User: The target is a bacteriocin immunity protein from Streptococcus.

Target sequence: MNKECHSLYRQIQLSYGNAGIRENEELSQMLLTASNQLIRSENVSLVAARLNRQLDLYLASHALKLPQAMLVLKQKLQVEAQNYRVAKVPSVMLTLFGFGKK

Starting nanobody, numbered sequentially: QVQLVESGGGLVQAGGSLRLSCAASRRTFSIQTMAWFRQAPGKEREFVAKIDLGDDSTTYGDSVKGRFTISRDKGKNTVYLQMDSLKPEDTAVYYCAASRFKYIDPEDPSNYYWGQGTQVTVSS

The two are predicted to dock like this:
Amino acid sequence: MNKECHSLYRQIQLSYGNAGIRENEELSQMLLTASNQLIRSENVSLVAARLNRQLDLYLASHALKLPQAMLVLKQKLQVEAQNYRVAKVPSVMLTLFGFGKK
Amino acid sequence: QVQLVESGGGLVQAGGSLRLSCAASRRTFSIQTMAWFRQAPGKEREFVAKIDLGDDSTTYGDSVKGRFTISRDKGKNTVYLQMDSLKPEDTAVYYCAASRFKYIDPEDPSNYYWGQGTQVTVSS
């Protein structure tokens, strides 16, 4: 796993270690899924963009509330996601969304 | 929440063998890694062994390498620690641990679910 993926993986683990997060299955499953996607894809910007979008949807459905342990992660996701470009989305989305089998 | 139950601890003479077991007391979801740690009186918790449940790859602590073997039952949520050539220095409470992550830092216990521990005492 490349250095940037390893860094995000460690932040995901740190956030998951918070007891409030571990008891929230919706958030826990998002973090676990993202961790497996980092291993399979080695594409930090894609995984960060996906997880950041999921957290945005979570905030919208939970009165804009996010546990403190997740705020640090969200900031890191925003930084890592900035390299994921819309102009590449048609081709990249087909590759990335069909990628999970490898 | 994951619940882990250790068994198989006890008193054994130096040079002897013991086999520890660890089982989930209820169904667990997506456990990817199981491990053993130990803690002797007055010492910090020490990593003993871990096994990846996806590919059965194993890692051992330096102090037990070559003497201890971690294994699991295929298709079950049960992990074993075979301890051979036991020494008085192996005396400790042995803890089973489980993680939903594939990769974990053995030095970071916050990513593990923990059992209650089982005592192993090795007499000289």

All structures and binding changes here are computed predictions rather than laboratory measurements.

The first candidate makes two binder edits in CDR3, Tyr103Leu and Tyr113Asp. Tyr103 packs against target Tyr9 and Ile39, with backbone hydrogen bonds to Tyr9 and Gln13. Tyr113 hydrogen-bonds to target Tyr16 and rests against Arg22. What happens?

Advisor: Predicted affinity falls sharply, and no reliable binding pose emerges. Losing two large rings probably removes too much packing surface, though either edit could dominate. The starting design remains the baseline.

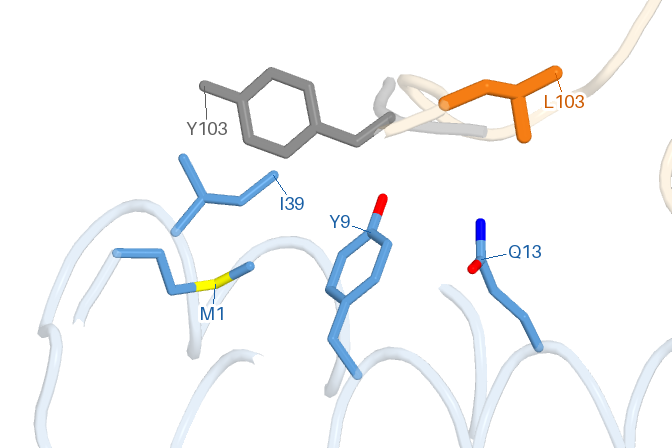
Tyr103Leu overlaid on the baseline pose near target Met1, Tyr9, Gln13 and Ile39, with the old side chain gray, the new one orange and target residues blue. The close-ups each come from a single predicted structure, whose polar contacts are dashed; the text goes by what most predictions agree on, which may be fewer bonds.

User: What about Phe101Tyr, Ser110Asn, Asn111Gly and Tyr112Leu, all in CDR3? Phe101 sits among target Tyr9, Ile12, Gln13, Tyr16, Leu32 and Ser35. Ser110 grazes target Gly17 and Arg22, Asn111 touches Gln13, and Tyr112's backbone hydrogen-bonds to Arg22.

Advisor: The combination is predicted to destabilize the complex severely, leaving its geometry uncertain. An added hydroxyl may fit poorly in Phe101's enclosed, largely nonpolar site, and glycine could loosen the loop.

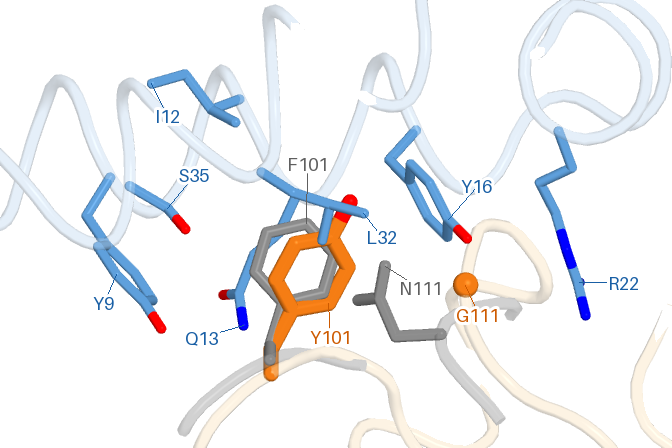
Phe101Tyr and Asn111Gly overlaid on the baseline pose, with target Tyr9, Ile12, Gln13, Tyr16 and Leu32.

User: And Lys102Pro with Pro109Leu? Lys102 lies against target Ile39, while Pro109 has no steady partner.

Advisor: This candidate is predicted to bind far worse, with no dependable pose. Proline restricts the backbone, so adding one and removing another plausibly reshapes CDR3.

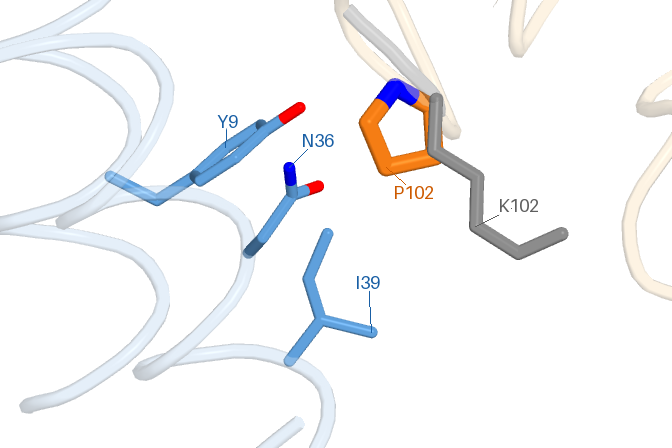
Lys102Pro beside target Tyr9, Asn36 and Ile39.

User: How does Ile104Val fare? This CDR3 isoleucine only brushes target Gln13.

Advisor: The modelled interface improves, and this becomes the baseline. Valine, one carbon smaller, brushes Gln13 just as lightly, so the contacts don't explain the gain.

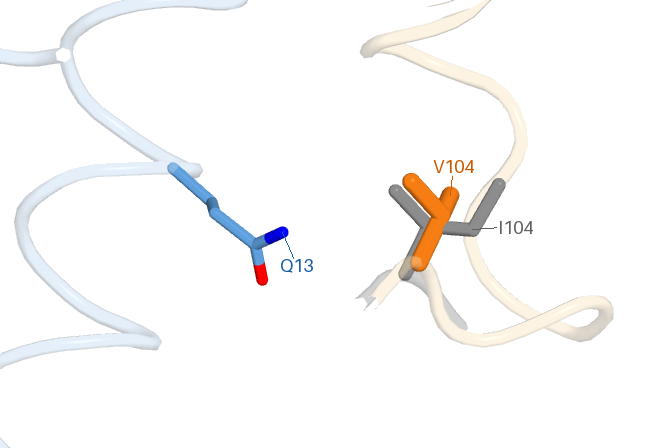
Ile104Val beside target Gln13.

User: Next come Arg100Tyr and Phe101Arg in CDR3. Arg100 leans on target Leu32, and Phe101 on Ile12, Gln13, Tyr16, Leu32 and Ser35.

Advisor: The predicted effect is strongly negative, and the binder cannot be placed with confidence. Burying a charge in Phe101's mostly hydrophobic site is a likely cost, although the tyrosine may contribute.

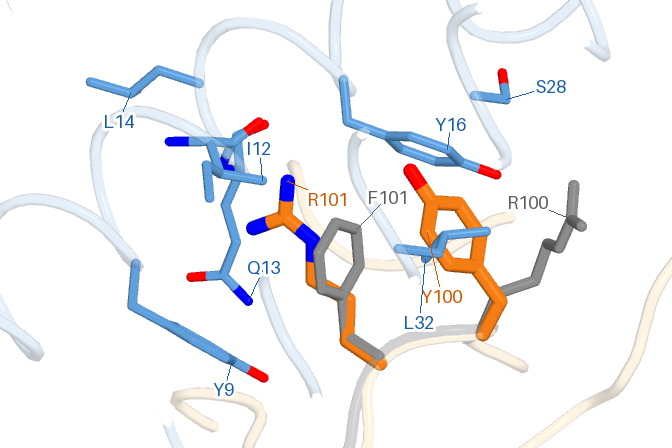
Phe101Arg and Arg100Tyr overlaid on the baseline pose, with target Tyr9, Ile12, Tyr16 and Leu32.

User: What does Asp105Glu do? Asp105, in CDR3, has no lasting target contact.

Advisor: Predicted affinity is essentially unchanged. Glutamate keeps the charge and finds no steady partner despite its longer reach. The baseline retains Asp105.

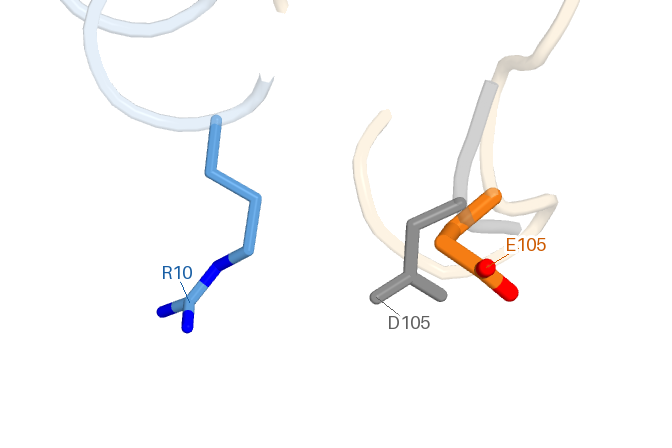
Asp105Glu near target Arg10.

User: Consider Tyr103His with Ser110Tyr. Tyr103 still contacts target Tyr9, Gln13 and Ile39, and Ser110 now has a backbone hydrogen bond to target Arg22.

Advisor: The modelled interface deteriorates badly, with no trustworthy pose. Histidine offers a smaller, more polar ring, while tyrosine may be too bulky where serine approaches the target helix.

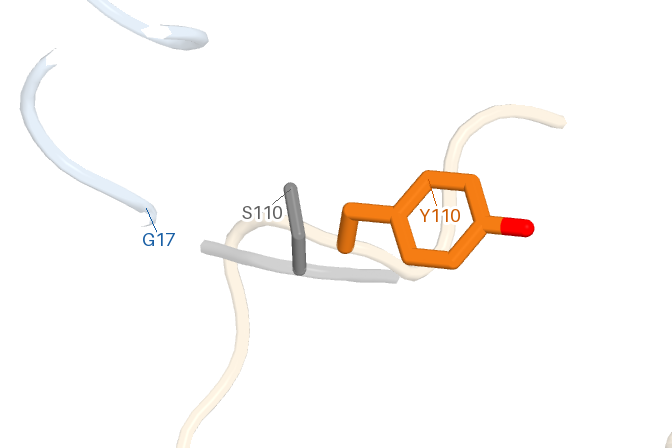
Ser110Tyr overlaid on the baseline pose beside target Gly17.

User: What about Asp52Asn in CDR2, with Arg100His, Lys102Ala and Asn111Leu? Asp52 has no steady contact. The others touch target Leu32, Ile39 and Gln13, respectively.

Advisor: Together they are predicted to stabilize the complex, and all four enter the baseline. His100 keeps Leu32, Leu111 keeps Gln13, and Asn52 stays uninvolved. Ala102 gives up Ile39 but gains a backbone hydrogen bond to target Tyr9. Elsewhere, binder Phe29 gains packing against Leu32, and Phe101 loses Ile12. Shorter side chains at 100 and 102 may let the loop settle better, and leucine may suit Gln13's carbon chain, but no single edit can take the credit.

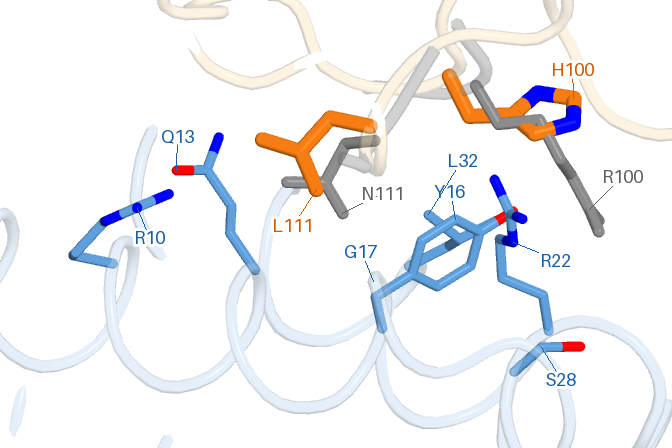
Asn111Leu and Arg100His with target Gln13, Tyr16 and Leu32.

User: Now take His100Lys, Tyr103Asn, Ser110Thr and Tyr112Arg. His100 touches target Leu32, and Tyr103 now reaches Met1 as well as Tyr9, Gln13 and Ile39. Ser110 meets target Gly17 and Arg22, and Tyr112 skims Arg22.

Advisor: Predicted affinity falls steeply, and the pose becomes unreliable. Asparagine probably cannot replace the ring's packing, and a new arginine could repel target Arg22.

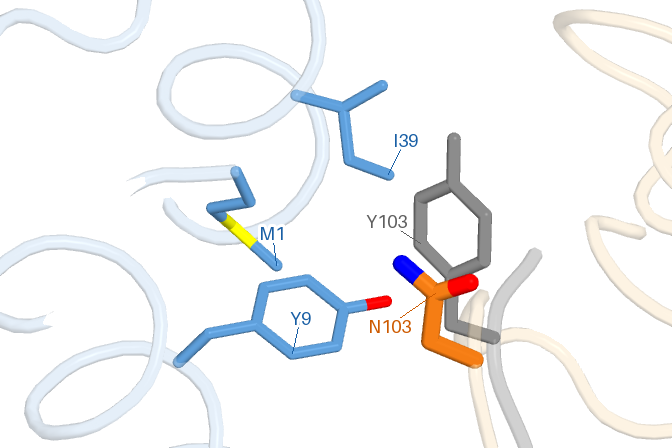
Tyr103Asn with target Met1, Tyr9 and Ile39.

User: And Gly54Asn in CDR2 with Glu107Ser in CDR3? Neither original residue contacts the target consistently.

Advisor: This candidate is predicted to bind better and becomes the baseline. Neither new residue gains a steady contact, so any effect on loop shape or charge is conjecture.

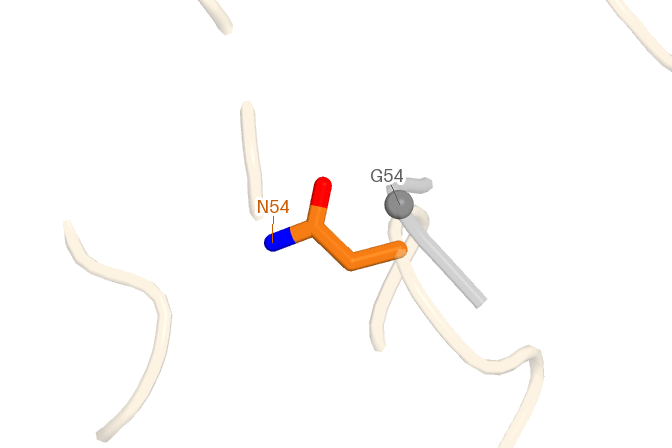
Gly54Asn, with no target residue close enough to draw.

User: What happens with Phe101Tyr, Tyr103Phe, Leu111Asp and Tyr112Ala? Phe101 fills its site, Ile12 included again, and Tyr103 packs against target Met1, Tyr9 and Ile39. Leu111 touches target Gln13, and Tyr112's backbone bonds to Arg22.

Advisor: These edits are predicted to destabilize the complex greatly, and no convincing pose remains. The hydroxyl at 101 is again a suspect, alongside a charge replacing leucine and the ring lost at 112.

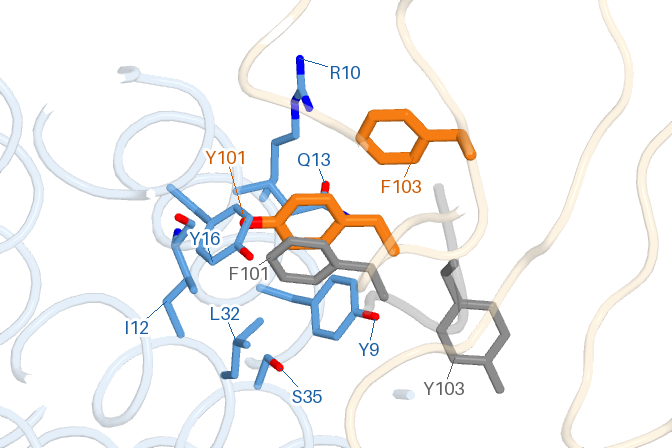
Phe101Tyr and Tyr103Phe overlaid on the baseline pose, with target Tyr9, Ile12, Gln13, Tyr16 and Leu32.

User: What about Tyr103Phe alone, at that same patch of target Met1, Tyr9 and Ile39?

Advisor: The predicted effect is neutral. Phenylalanine keeps all that packing and both backbone hydrogen bonds, to target Tyr9 and Gln13. The hydroxyl thus appears dispensable, which points to the other edits in the previous candidate. The baseline keeps tyrosine.

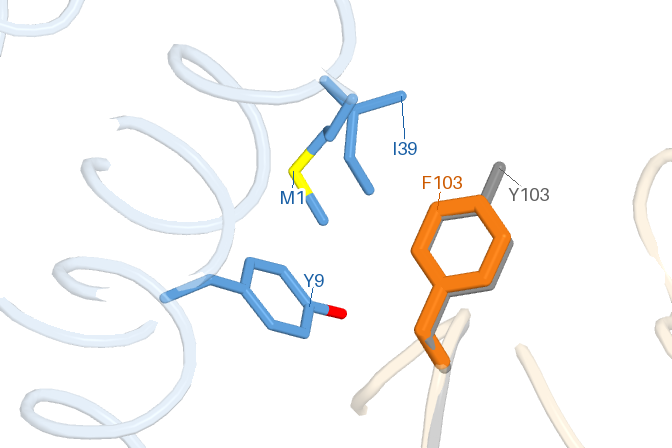
Tyr103Phe with target Met1, Tyr9 and Ile39.

User: How do Tyr112Leu and Tyr113Arg fare? Tyr112's backbone bonds to target Arg22, while Tyr113 packs against Arg22 and hydrogen-bonds to Tyr16.

Advisor: The modelled interface deteriorates. Neither replacement holds a steady contact. A tyrosine ring can lie flat against an arginine, whereas a second arginine brings like charge, which may help release this end of the loop.

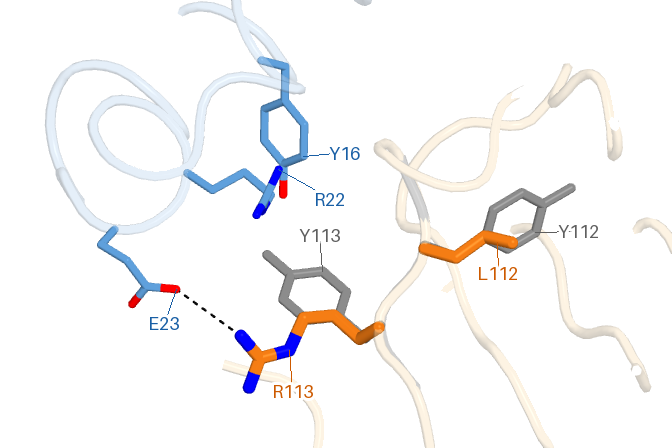
Tyr113Arg and Tyr112Leu near target Tyr16, Arg22 and Glu23.

User: Next is Gln32Thr in CDR1 with Tyr103Ile. Gln32 hydrogen-bonds to target Asn36, and Tyr103 covers Met1, Tyr9 and Ile39.

Advisor: The pair is predicted to bind much worse. Thr32 loses Asn36, presumably being too short. Ile103 keeps the backbone bonds and the packing against Tyr9 and Ile39, but misses Met1. Hydrophobicity alone may not replace a broad ring, though the two losses cannot be separated.

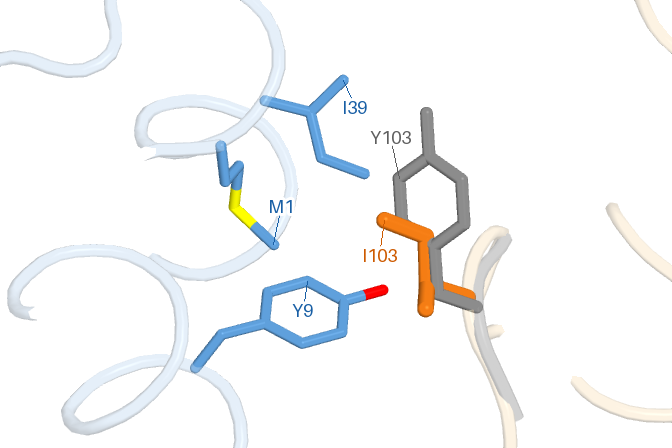
Tyr103Ile with target Met1, Tyr9 and Ile39.

User: And Tyr103Asn with Ser110Ile? Tyr103 has those same partners, while Ser110 nestles against target Gly17 and bonds through its backbone to Arg22.

Advisor: Predicted affinity falls a long way. Both positions keep their backbone bonds, but Asn103 packs only against Tyr9, and Ile110 loses Gly17. Binder Tyr112 also loses its bond to Arg22. Backbone bonds seem insufficient without well-fitting side chains.

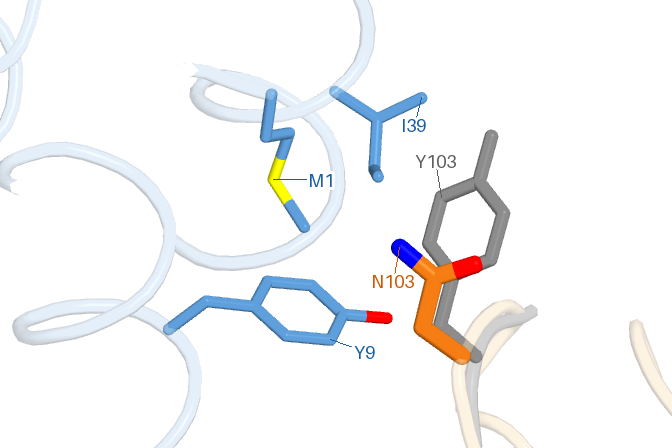
Tyr103Asn beside target Met1, Tyr9 and Ile39.

User: Consider Phe29Trp in CDR1 with Tyr103Phe, Asp108Ser and Tyr113Leu. Binder Phe29 now just grazes target Gln29, and Tyr103 holds its usual patch. Asp108, in CDR3, forms a salt bridge with target Arg10, and Tyr113 engages Tyr16 and Arg22.

Advisor: The predicted effect is negative. Phe103 preserves its contacts, but Trp29, Ser108 and Leu113 have no steady partners, and Tyr112's bond to Arg22 disappears. Since Tyr103Phe alone is neutral, the lost salt bridge and Tyr113 contacts are the likelier causes.

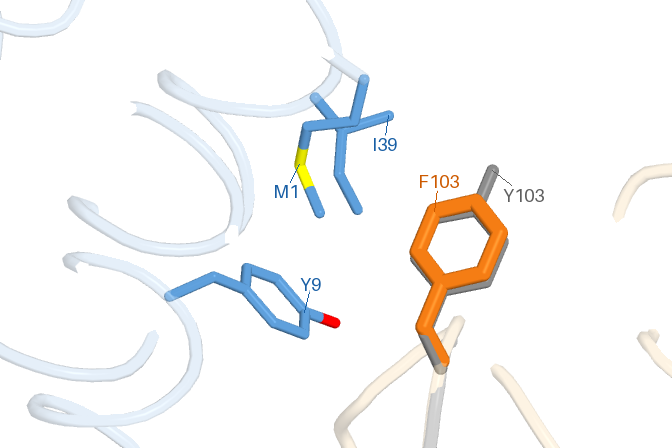
Tyr103Phe near target Met1, Tyr9 and Ile39.

User: What about Asp108Gly and Leu111Arg? Asp108 pairs with target Arg10, and Leu111 rests on Gln13.

Advisor: The modelled interface deteriorates sharply. The salt bridge vanishes, and Arg111 touches target Gly17 instead of Gln13. Binder His100 gains target Tyr16, but Ser110 loses Gly17 and Tyr112 loses its Arg22 bond. Removing a negative charge and adding a positive one probably suits a surface bearing Arg10 and Arg22 poorly.

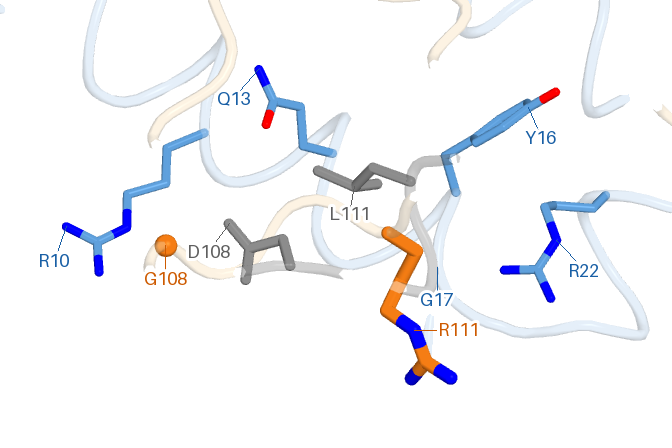
Leu111Arg and Asp108Gly with target Arg10, Gln13, Gly17 and Arg22.

User: Take Gln32Lys, Ser110Tyr, Tyr112Arg and Tyr113Leu. Gln32 bonds to target Asn36. The other three all contact target Arg22, with Ser110 also touching Gly17 and Tyr113 bonding to Tyr16.

Advisor: This set is predicted to destabilize the complex heavily. Lys32 only skims Asn36, Tyr110 only skims Arg22, and positions 112 and 113 disengage. Losing hydrogen bonds in two separate regions likely accounts for the drop.

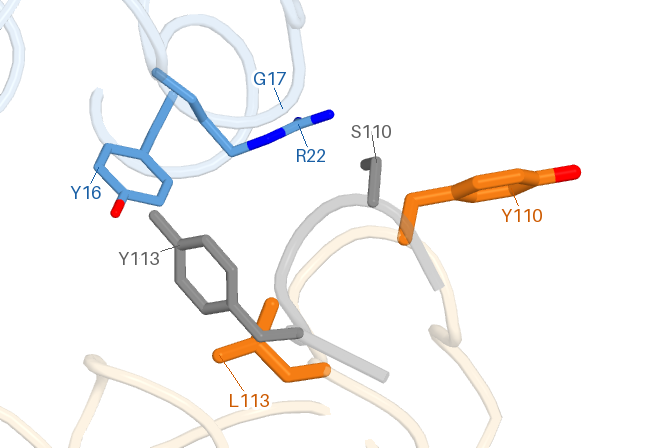
Ser110Tyr and Tyr113Leu near target Tyr16, Gly17 and Arg22.

User: And Gln32Phe with Ser110Arg? Gln32 bonds to target Asn36, and Ser110 contacts Gly17 and Arg22.

Advisor: The candidate is predicted to bind far worse. Phe32 packs against Asn36 but cannot replace the side-chain hydrogen bond. Arg110 keeps serine's contacts, yet binder Tyr112 loses its Arg22 bond, perhaps because the added bulk and charge shift the loop.

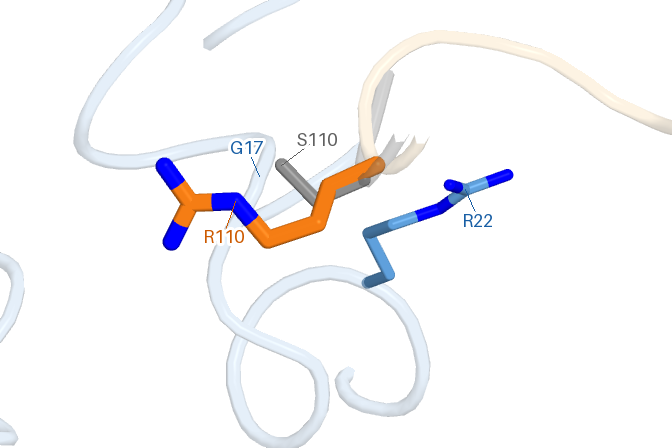
Ser110Arg beside target Gly17 and Arg22.

User: Which design is best overall, and what does this target want?

Advisor: The best is the current baseline, carrying Asp52Asn, Gly54Asn, Arg100His, Lys102Ala, Ile104Val, Glu107Ser and Asn111Leu. It is predicted to bind far better than the start, with a confidently modelled interface.

Final sequence: QVQLVESGGGLVQAGGSLRLSCAASRRTFSIQTMAWFRQAPGKEREFVAKINLNDDSTTYGDSVKGRFTISRDKGKNTVYLQMDSLKPEDTAVYYCAASHFAYVDPSDPSLYYWGQGTQVTVSS

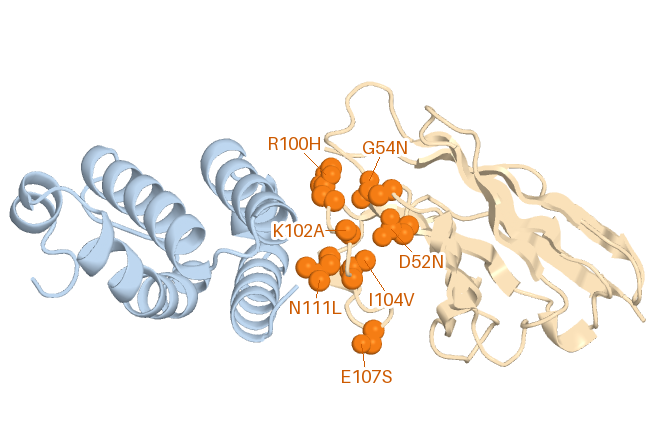
The whole final complex, with the target pale blue, the binder pale orange and side chains that differ from the start as orange spheres.

The predictions favor a CDR3 that lays aromatic rings against the target's helices. Binder Phe101 fills the site formed by target Tyr9, Ile12, Gln13, Tyr16, Leu32 and Ser35. Position 103 suits tyrosine or phenylalanine, covering target Met1, Tyr9 and Ile39 while its backbone bonds to Tyr9 and Gln13. Tyr113 engages target Tyr16 and Arg22.

Around these, they favor glutamine at binder position 32 for target Asn36, aspartate at 108 for Arg10, and a small serine at 110 against Gly17, with the backbones of Ser110 and Tyr112 bonded to Arg22. His100, Ala102 and Leu111 work as a group, while the gains from edits at 54, 104 and 107 remain unexplained.

The predictions disfavor polar or charged replacements at 101, smaller side chains at 103, bulk at 110, positive charge from 110 to 113, and rearranged prolines in CDR3. Those edits all come in combinations, so each warning is an inference about a position rather than an isolated effect.